# Nanobody mutations against a Victivallis putative phage tail assembly chaperone

The target was a putative phage tail assembly chaperone from Victivallis, possibly a single domain of it.

Target sequence: MDNHKEITLIAGDKELKFNVGISEYNRYLDEMTMTDKVVPAENFLRRTLADKAQKPLLDELCNAGLTLELAGSVIQEFRPQVTITVKK

Starting nanobody, numbered sequentially: QVQLVESGGGLVQPGRSLRLSCAASGYIFSASLLAWYRQAPGKQRELVASIFIPDKTDYADSVKGRFTISRDNGKNTVYLQMNSLKPEDTAVYYCNVNNRDYWGQGTQVTVSS

All structures and binding effects here are model predictions, so experiments might show something different.

## The binder's CDR loops

Given Tyr27 to His and Ala31 to Asp in CDR1, plus Tyr59 to Gly in CDR2, the first candidate was expected to fall short of its parent, the starting nanobody, in binding. Neither could be placed reliably on the target, so no contact explained the difference.

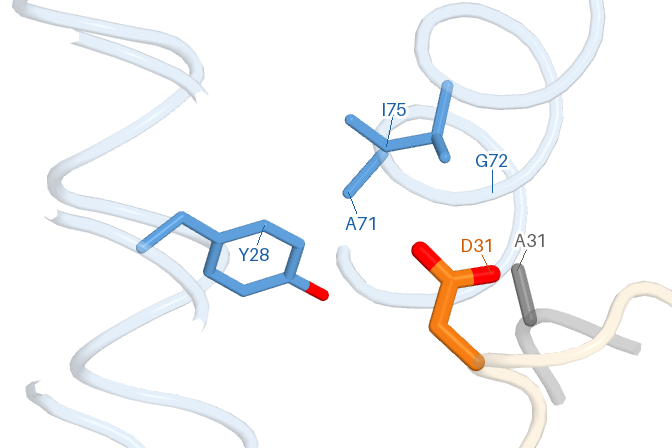
Ala31 to Asp near target Tyr28, Gly72 and Ile75, with the parent overlaid on the new pose (old side chain gray, new one orange, target residues blue). Only one of the repeated predictions is pictured each time, with dashes for its possible hydrogen bonds; the text counts only contacts that most of the models share.

Bearing Ala31 to Leu in CDR1 and Asn99 to Gly in CDR3, the binder was predicted to bind less strongly. One loop gained bulk and the other lost a side chain, but the pose stayed too uncertain to interpret.

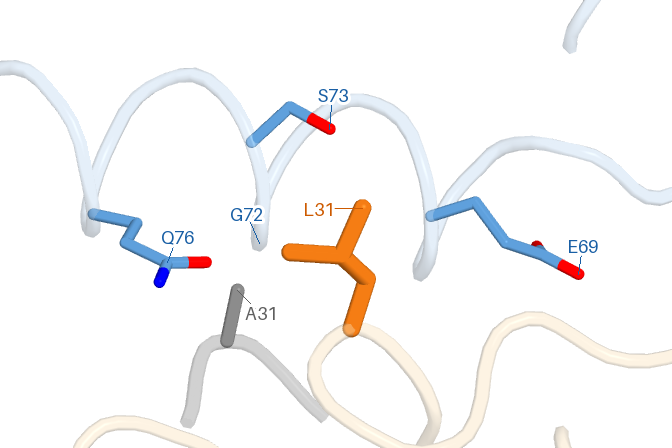
Ala31 to Leu, with target Glu69, Gly72, Ser73 and Gln76.

The candidate with Ile53 to Tyr and Asp58 to Thr, both in CDR2, probably bound less strongly, according to the prediction. It added an aromatic ring and removed a negative charge without settling into a dependable pose.

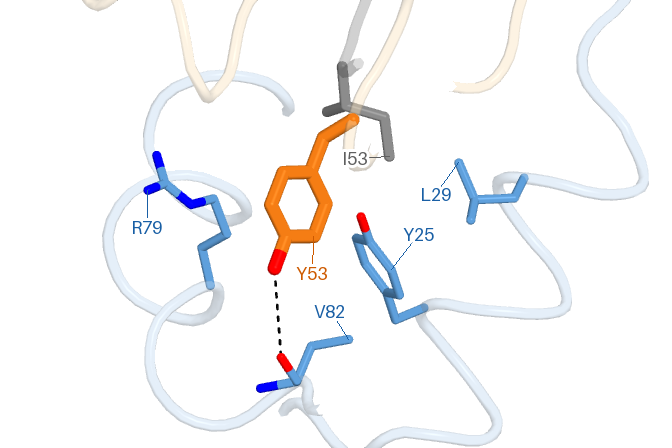
Ile53 to Tyr, with target Tyr25, Leu29, Arg79 and Val82.

Versus the parent, the candidate with Leu33 to Phe in CDR1 and Lys56 to Gly in CDR2 was modelled as the weaker binder. Glycine can loosen a loop, but there were no trustworthy contacts to support that explanation.

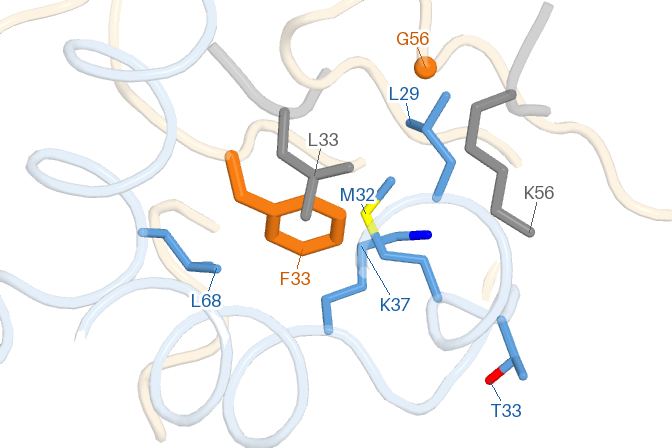
Leu33 to Phe and Lys56 to Gly, with target Leu29, Met32, Lys37 and Leu68.

Pro54 to Ile in CDR2 with Arg100 to Leu in CDR3 was flagged for a possible loss of predicted affinity. The two new hydrophobic side chains did not give the binder a well-defined site.

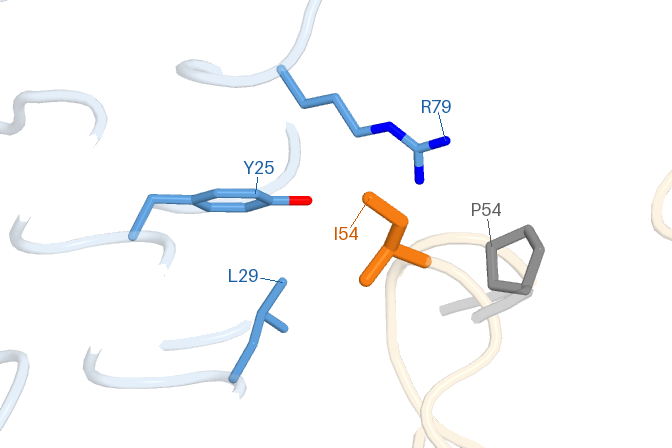
Pro54 to Ile, with target Tyr25, Leu29 and Arg79.

If mutated by Phe52 to Lys in CDR2 and Asn99 to Ile in CDR3, the binder was expected to bind less strongly. A ring became a charged chain and an amide became a branched hydrocarbon, with the docking still unresolved.

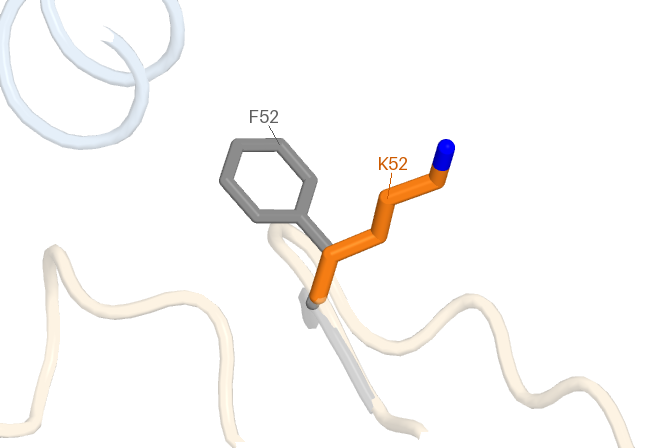
Phe52 to Lys, with the parent overlaid on the new pose and no target residue near enough to draw.

Given Ser30 to Pro in CDR1 and Tyr59 to Pro in CDR2, the candidate was predicted to trail the parent in binding. Prolines restrict the backbone and might have distorted the loops, though no reliable complex was available to check this. The starting nanobody remained the parent.

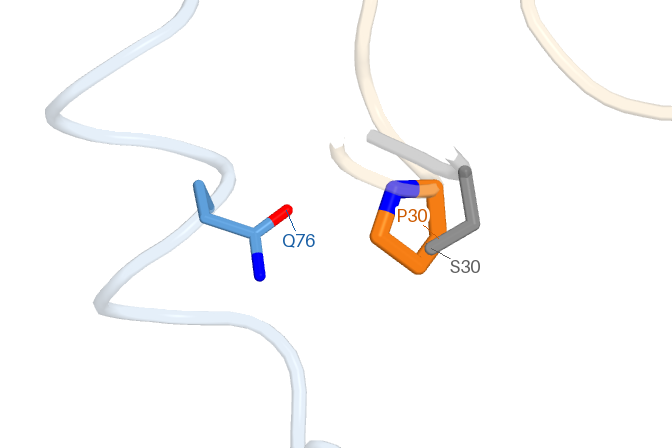
Ser30 to Pro near target Gln76, with the parent overlaid on the new pose.

## CDR1 paired with CDR3

Bearing Ile28 to Asn in CDR1 and Arg100 to Lys in CDR3, the binder was predicted to bind more strongly, and it became the parent. It also had a credible pose. Its Lys100 formed a salt bridge with target Glu69 and a hydrogen bond to the backbone of target Gly65, while its Asn28 only grazed target Gln76.

Lysine's terminal amine suits a spot where a carboxylate lies near a backbone carbonyl, so it may have helped locate CDR3. Arginine is also positive, however, so charge alone could not explain the gain. Removing the hydrophobic Ile28 may have mattered too.

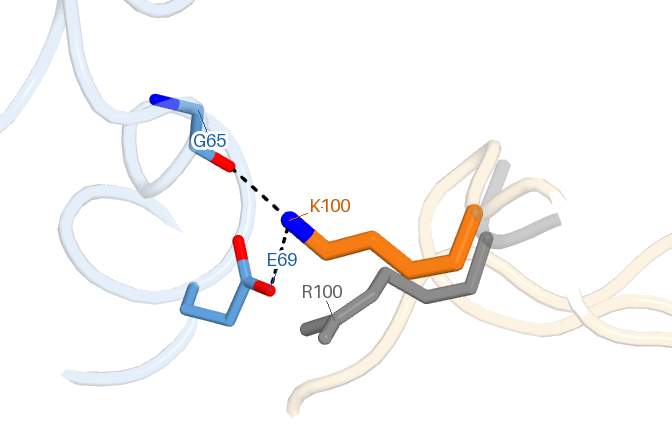
Arg100 to Lys, with target Gly65 and Glu69.

The candidate combining Leu33 to Glu, Asn99 to Asp and Lys100 to Arg probably bound far less strongly, by the computed comparison. In the parent, binder Leu33 rested against target Lys37 and Leu68, binder Asn99 also touched target Leu68, and binder Lys100 held target Gly65 and Glu69. The candidate no longer had a defined pose.

Putting two carboxylates beside a leucine would plausibly cost them their hydration, even with a target lysine nearby. Position 100 reverted to arginine at the same time, so the acids could not take all the blame.

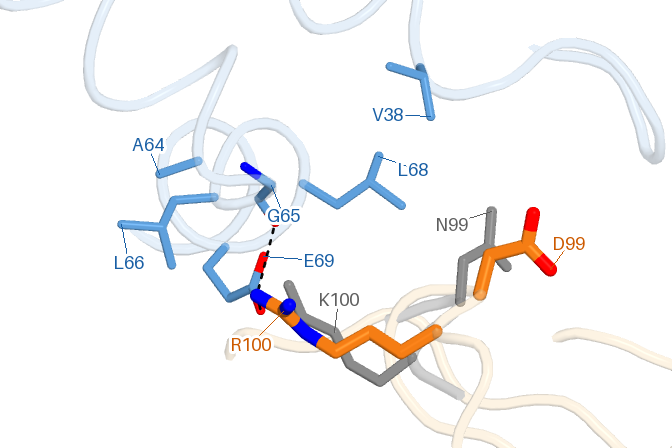
Lys100 to Arg and Asn99 to Asp, with target Val38, Gly65, Leu68 and Glu69.

## CDR2 and binder position 99

Versus the parent, the candidate with Leu34 to Met, Ile53 to Leu and Asn99 to Leu was the stronger predicted binder, and all three mutations were kept. Binder position 34, in CDR1, had no consistent target contact before or after. Binder Leu53 stayed against target Ile75 but gave up the contact that isoleucine had made with target Gln76. Binder Leu99 kept target Leu68 and also reached target Lys37.

Leucine may have matched that surface better than asparagine, since much of a lysine side chain is hydrocarbon. The surroundings also shifted. Binder Ser50 gained a hydrogen bond to target Lys37, binder Lys56 gained one to the backbone of target Met32, and binder Phe52 met target Leu29. Meanwhile, binder Leu33 and Phe52 both left target Leu68. The gain could reflect this whole adjustment rather than any one mutation.

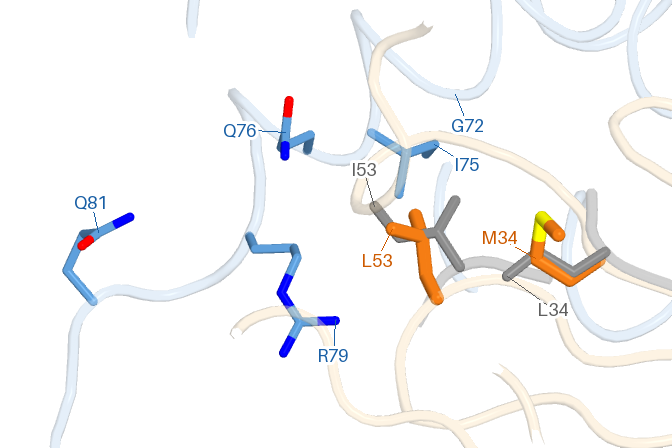
Ile53 to Leu and Leu34 to Met, with target Gly72, Ile75, Gln76 and Gln81.

Phe52 to Leu, Asp58 to Glu and Leu99 to Phe together raised a flag for a possible drop in predicted affinity, and the parent stayed. Binder Phe52 had spanned target Tyr28, Leu29, Met32 and Gly72, whereas leucine sat against target Met32, Thr33 and Lys37. Binder Glu58 preserved the packing with target Thr33 and Met34 and added a hydrogen bond to the latter's backbone, but it lost aspartate's salt bridge to target Lys37. Binder Phe99 touched target Lys37 but no longer Leu68.

Elsewhere, binder Leu33 and Ser50 lost their hold on target Lys37, and binder Asn98 parted from target Leu68. A reasonable inference is that these sites were sensitive to length and shape, since each mutation had kept its residue hydrophobic or acidic.

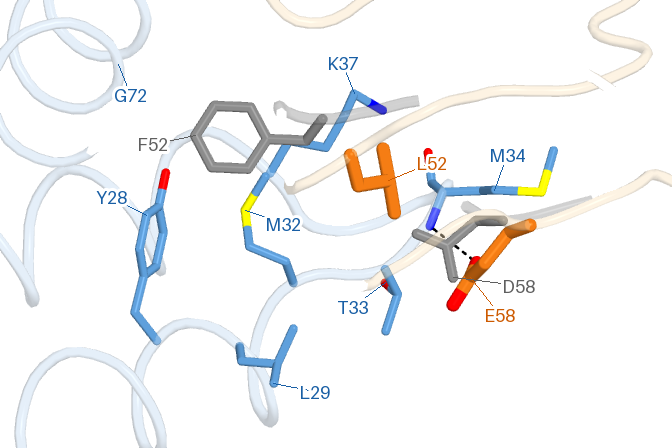
Phe52 to Leu and Asp58 to Glu, with target Tyr28, Leu29, Met32, Met34 and Lys37.

## Polar contacts along the loops

If changed by Asn28 to Phe, Lys56 to Tyr and Lys100 to Ser, the binder was expected to bind far less strongly. The parent's Asn28 had only brushed target Ser73 and Gln76, but both lysines had been well engaged. Binder Lys56 lay against target Met32 and hydrogen-bonded to the target backbone at Leu29 and Met32, while binder Lys100 linked to target Gly65 and Glu69.

The candidate could not be docked with confidence. Serine lacks lysine's reach and charge, and a rigid tyrosine cannot easily copy its hydrogen bonds. Losing these anchors was a likely cause, although the bulk added at position 28 could also have contributed.

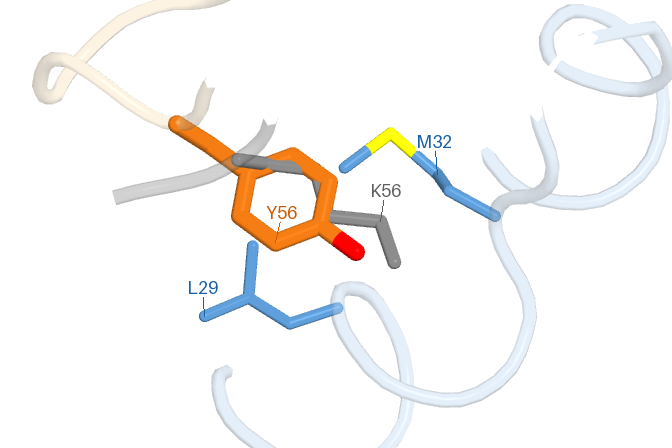
Lys56 to Tyr, with target Leu29 and Met32.

Given Ser30 to Lys and Pro54 to Val, the candidate was expected to surpass the parent in binding, and it took over as parent. Binder Ser30 had hydrogen-bonded to target Gln76, and lysine packed against that residue instead. Binder Pro54 had made only glancing contact with target Arg79, whereas Val54 used its backbone to hydrogen-bond to target Gln81.

Replacing proline frees a backbone NH and relaxes the loop's geometry, which may have let CDR2 seat more closely. Consistent with that, new packing appeared between binder Leu33 and target Met32, binder Phe52 and target Ile75, and binder Leu53 and target Tyr25. Neither mutation was tested alone, and Pro54 to Ile had been part of an earlier losing pair, so removing proline did not guarantee a gain.

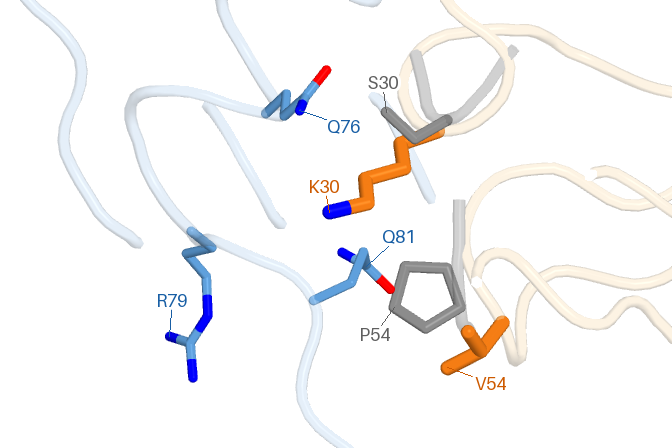
Ser30 to Lys and Pro54 to Val, with target Gln76, Arg79 and Gln81.

## Around target Met32 and Lys37

Bearing Leu33 to Ala, Asp58 to Gly and Leu99 to Ile, the binder was computed to bind far less strongly. All three parent residues had touched target Lys37, the leucines by packing and Asp58 through a salt bridge. Between them, they had also covered target Met32, Thr33, Met34 and Leu68.

No dependable pose remained. Alanine shortened one side chain, glycine removed the acid, and isoleucine moved a branch nearer the backbone. Together they probably dismantled the pocket around the target lysine, though their separate shares were unknown.

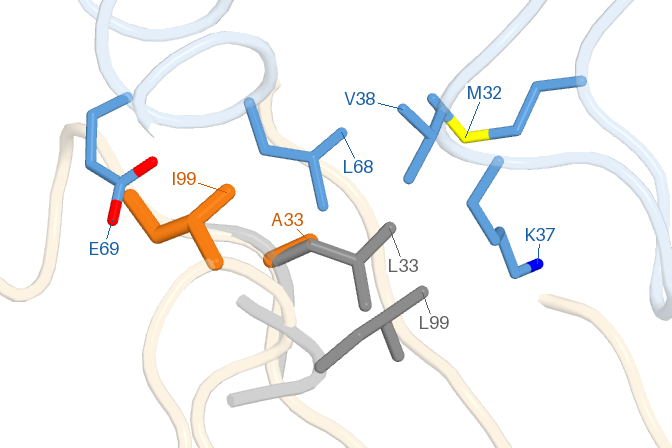
Leu99 to Ile and Leu33 to Ala, with the candidate overlaid on the parent's pose beside target Met32, Lys37 and Leu68.

The candidate with Phe52 to Asn and Lys56 to Val probably bound much more weakly, as modelled. Binder Phe52 had bridged target Tyr28, Leu29 and Met32 on one side and target Gly72 and Ile75 on the other. A small polar amide is poorly suited to covering that largely hydrophobic patch. Valine's side chain also cannot donate the hydrogen bonds that binder Lys56 had made to the target backbone. Either loss could explain why the pose became uncertain.

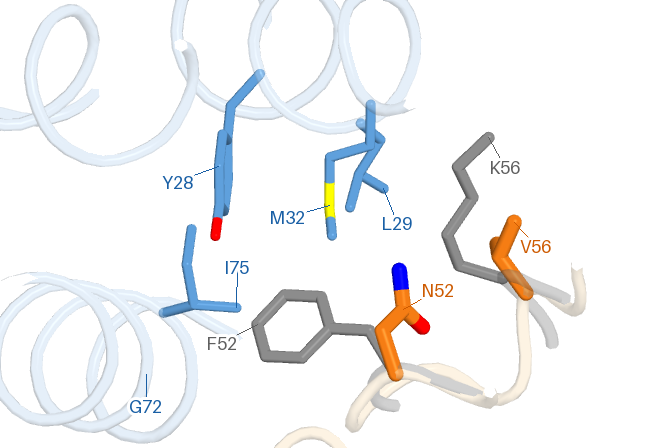
Phe52 to Asn and Lys56 to Val, with target Tyr28, Leu29, Met32, Gly72 and Ile75.

Versus the parent, the candidate with Leu33 to Tyr and Phe52 to Leu was predicted to be by far the weaker binder. It too lacked a reliable pose. Tyrosine may have crowded the space where binder Leu33 met target Met32 and Lys37, while leucine probably covered less of the patch beneath binder Phe52. Both candidates carrying Leu52 had fared worse, though neither isolated it.

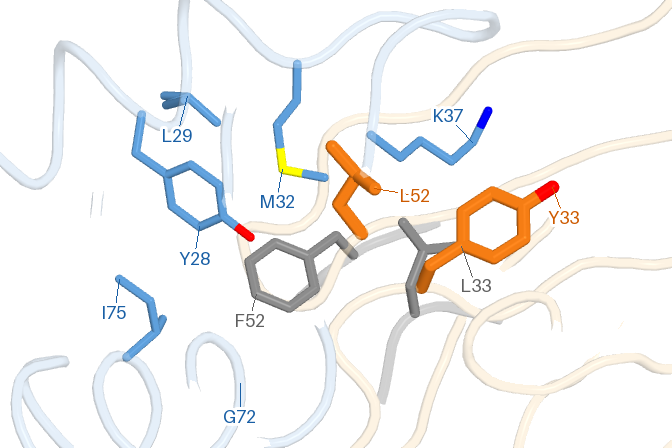
Phe52 to Leu and Leu33 to Tyr, with target Tyr28, Leu29, Met32, Lys37 and Ile75.

## The whole interface

The best design was the parent obtained with Ser30 to Lys and Pro54 to Val. It also carried Ile28 to Asn, Leu34 to Met, Ile53 to Leu, Asn99 to Leu and Arg100 to Lys. It was predicted to bind far better than the starting nanobody, with moderate confidence in the modelled interface.

Final sequence: QVQLVESGGGLVQPGRSLRLSCAASGYNFKASLMAWYRQAPGKQRELVASIFLVDKTDYADSVKGRFTISRDNGKNTVYLQMNSLKPEDTAVYYCNVNLKDYWGQGTQVTVSS

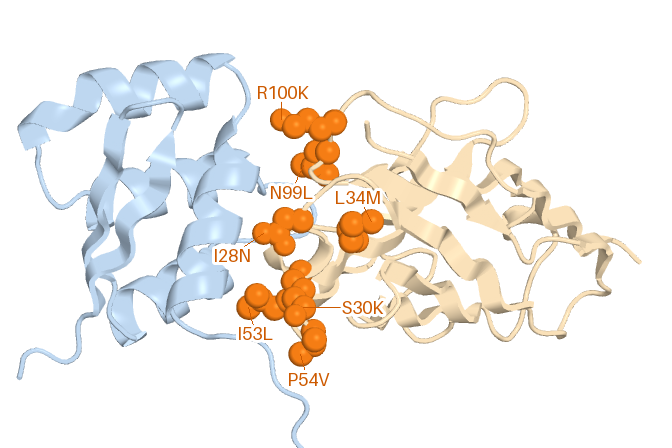
The final complex, with the target pale blue, the binder pale orange and the side chains that differ from the start as orange spheres.

The predictions favored a hydrophobic center in CDR2, with an aromatic Phe52 spanning the target helices and Leu53 against target Tyr25, Leu29, Ile75 and Gln81. They also favored enclosing target Lys37 with binder leucines at 33 and 99, a hydroxyl at Ser50 and a short acid at Asp58. Further packing came from binder Lys30 on target Gln76, binder Ala31 on target Gly72, the binder's framework Leu47 on target Met34, and binder Asn98 on target Leu68 and Glu69.

The preferred polar anchors were long, positive side chains at binder Lys56 and Lys100, both reaching target backbone and the latter also pairing with target Glu69. The backbone of binder Val54 added a link to target Gln81.

Since every candidate combined mutations, the warnings are tentative. On the binder, the predictions disfavored shrinking Phe52, replacing either anchoring lysine, lengthening or removing the acid at 58, and putting acids or differently shaped side chains in place of Leu33 and Leu99.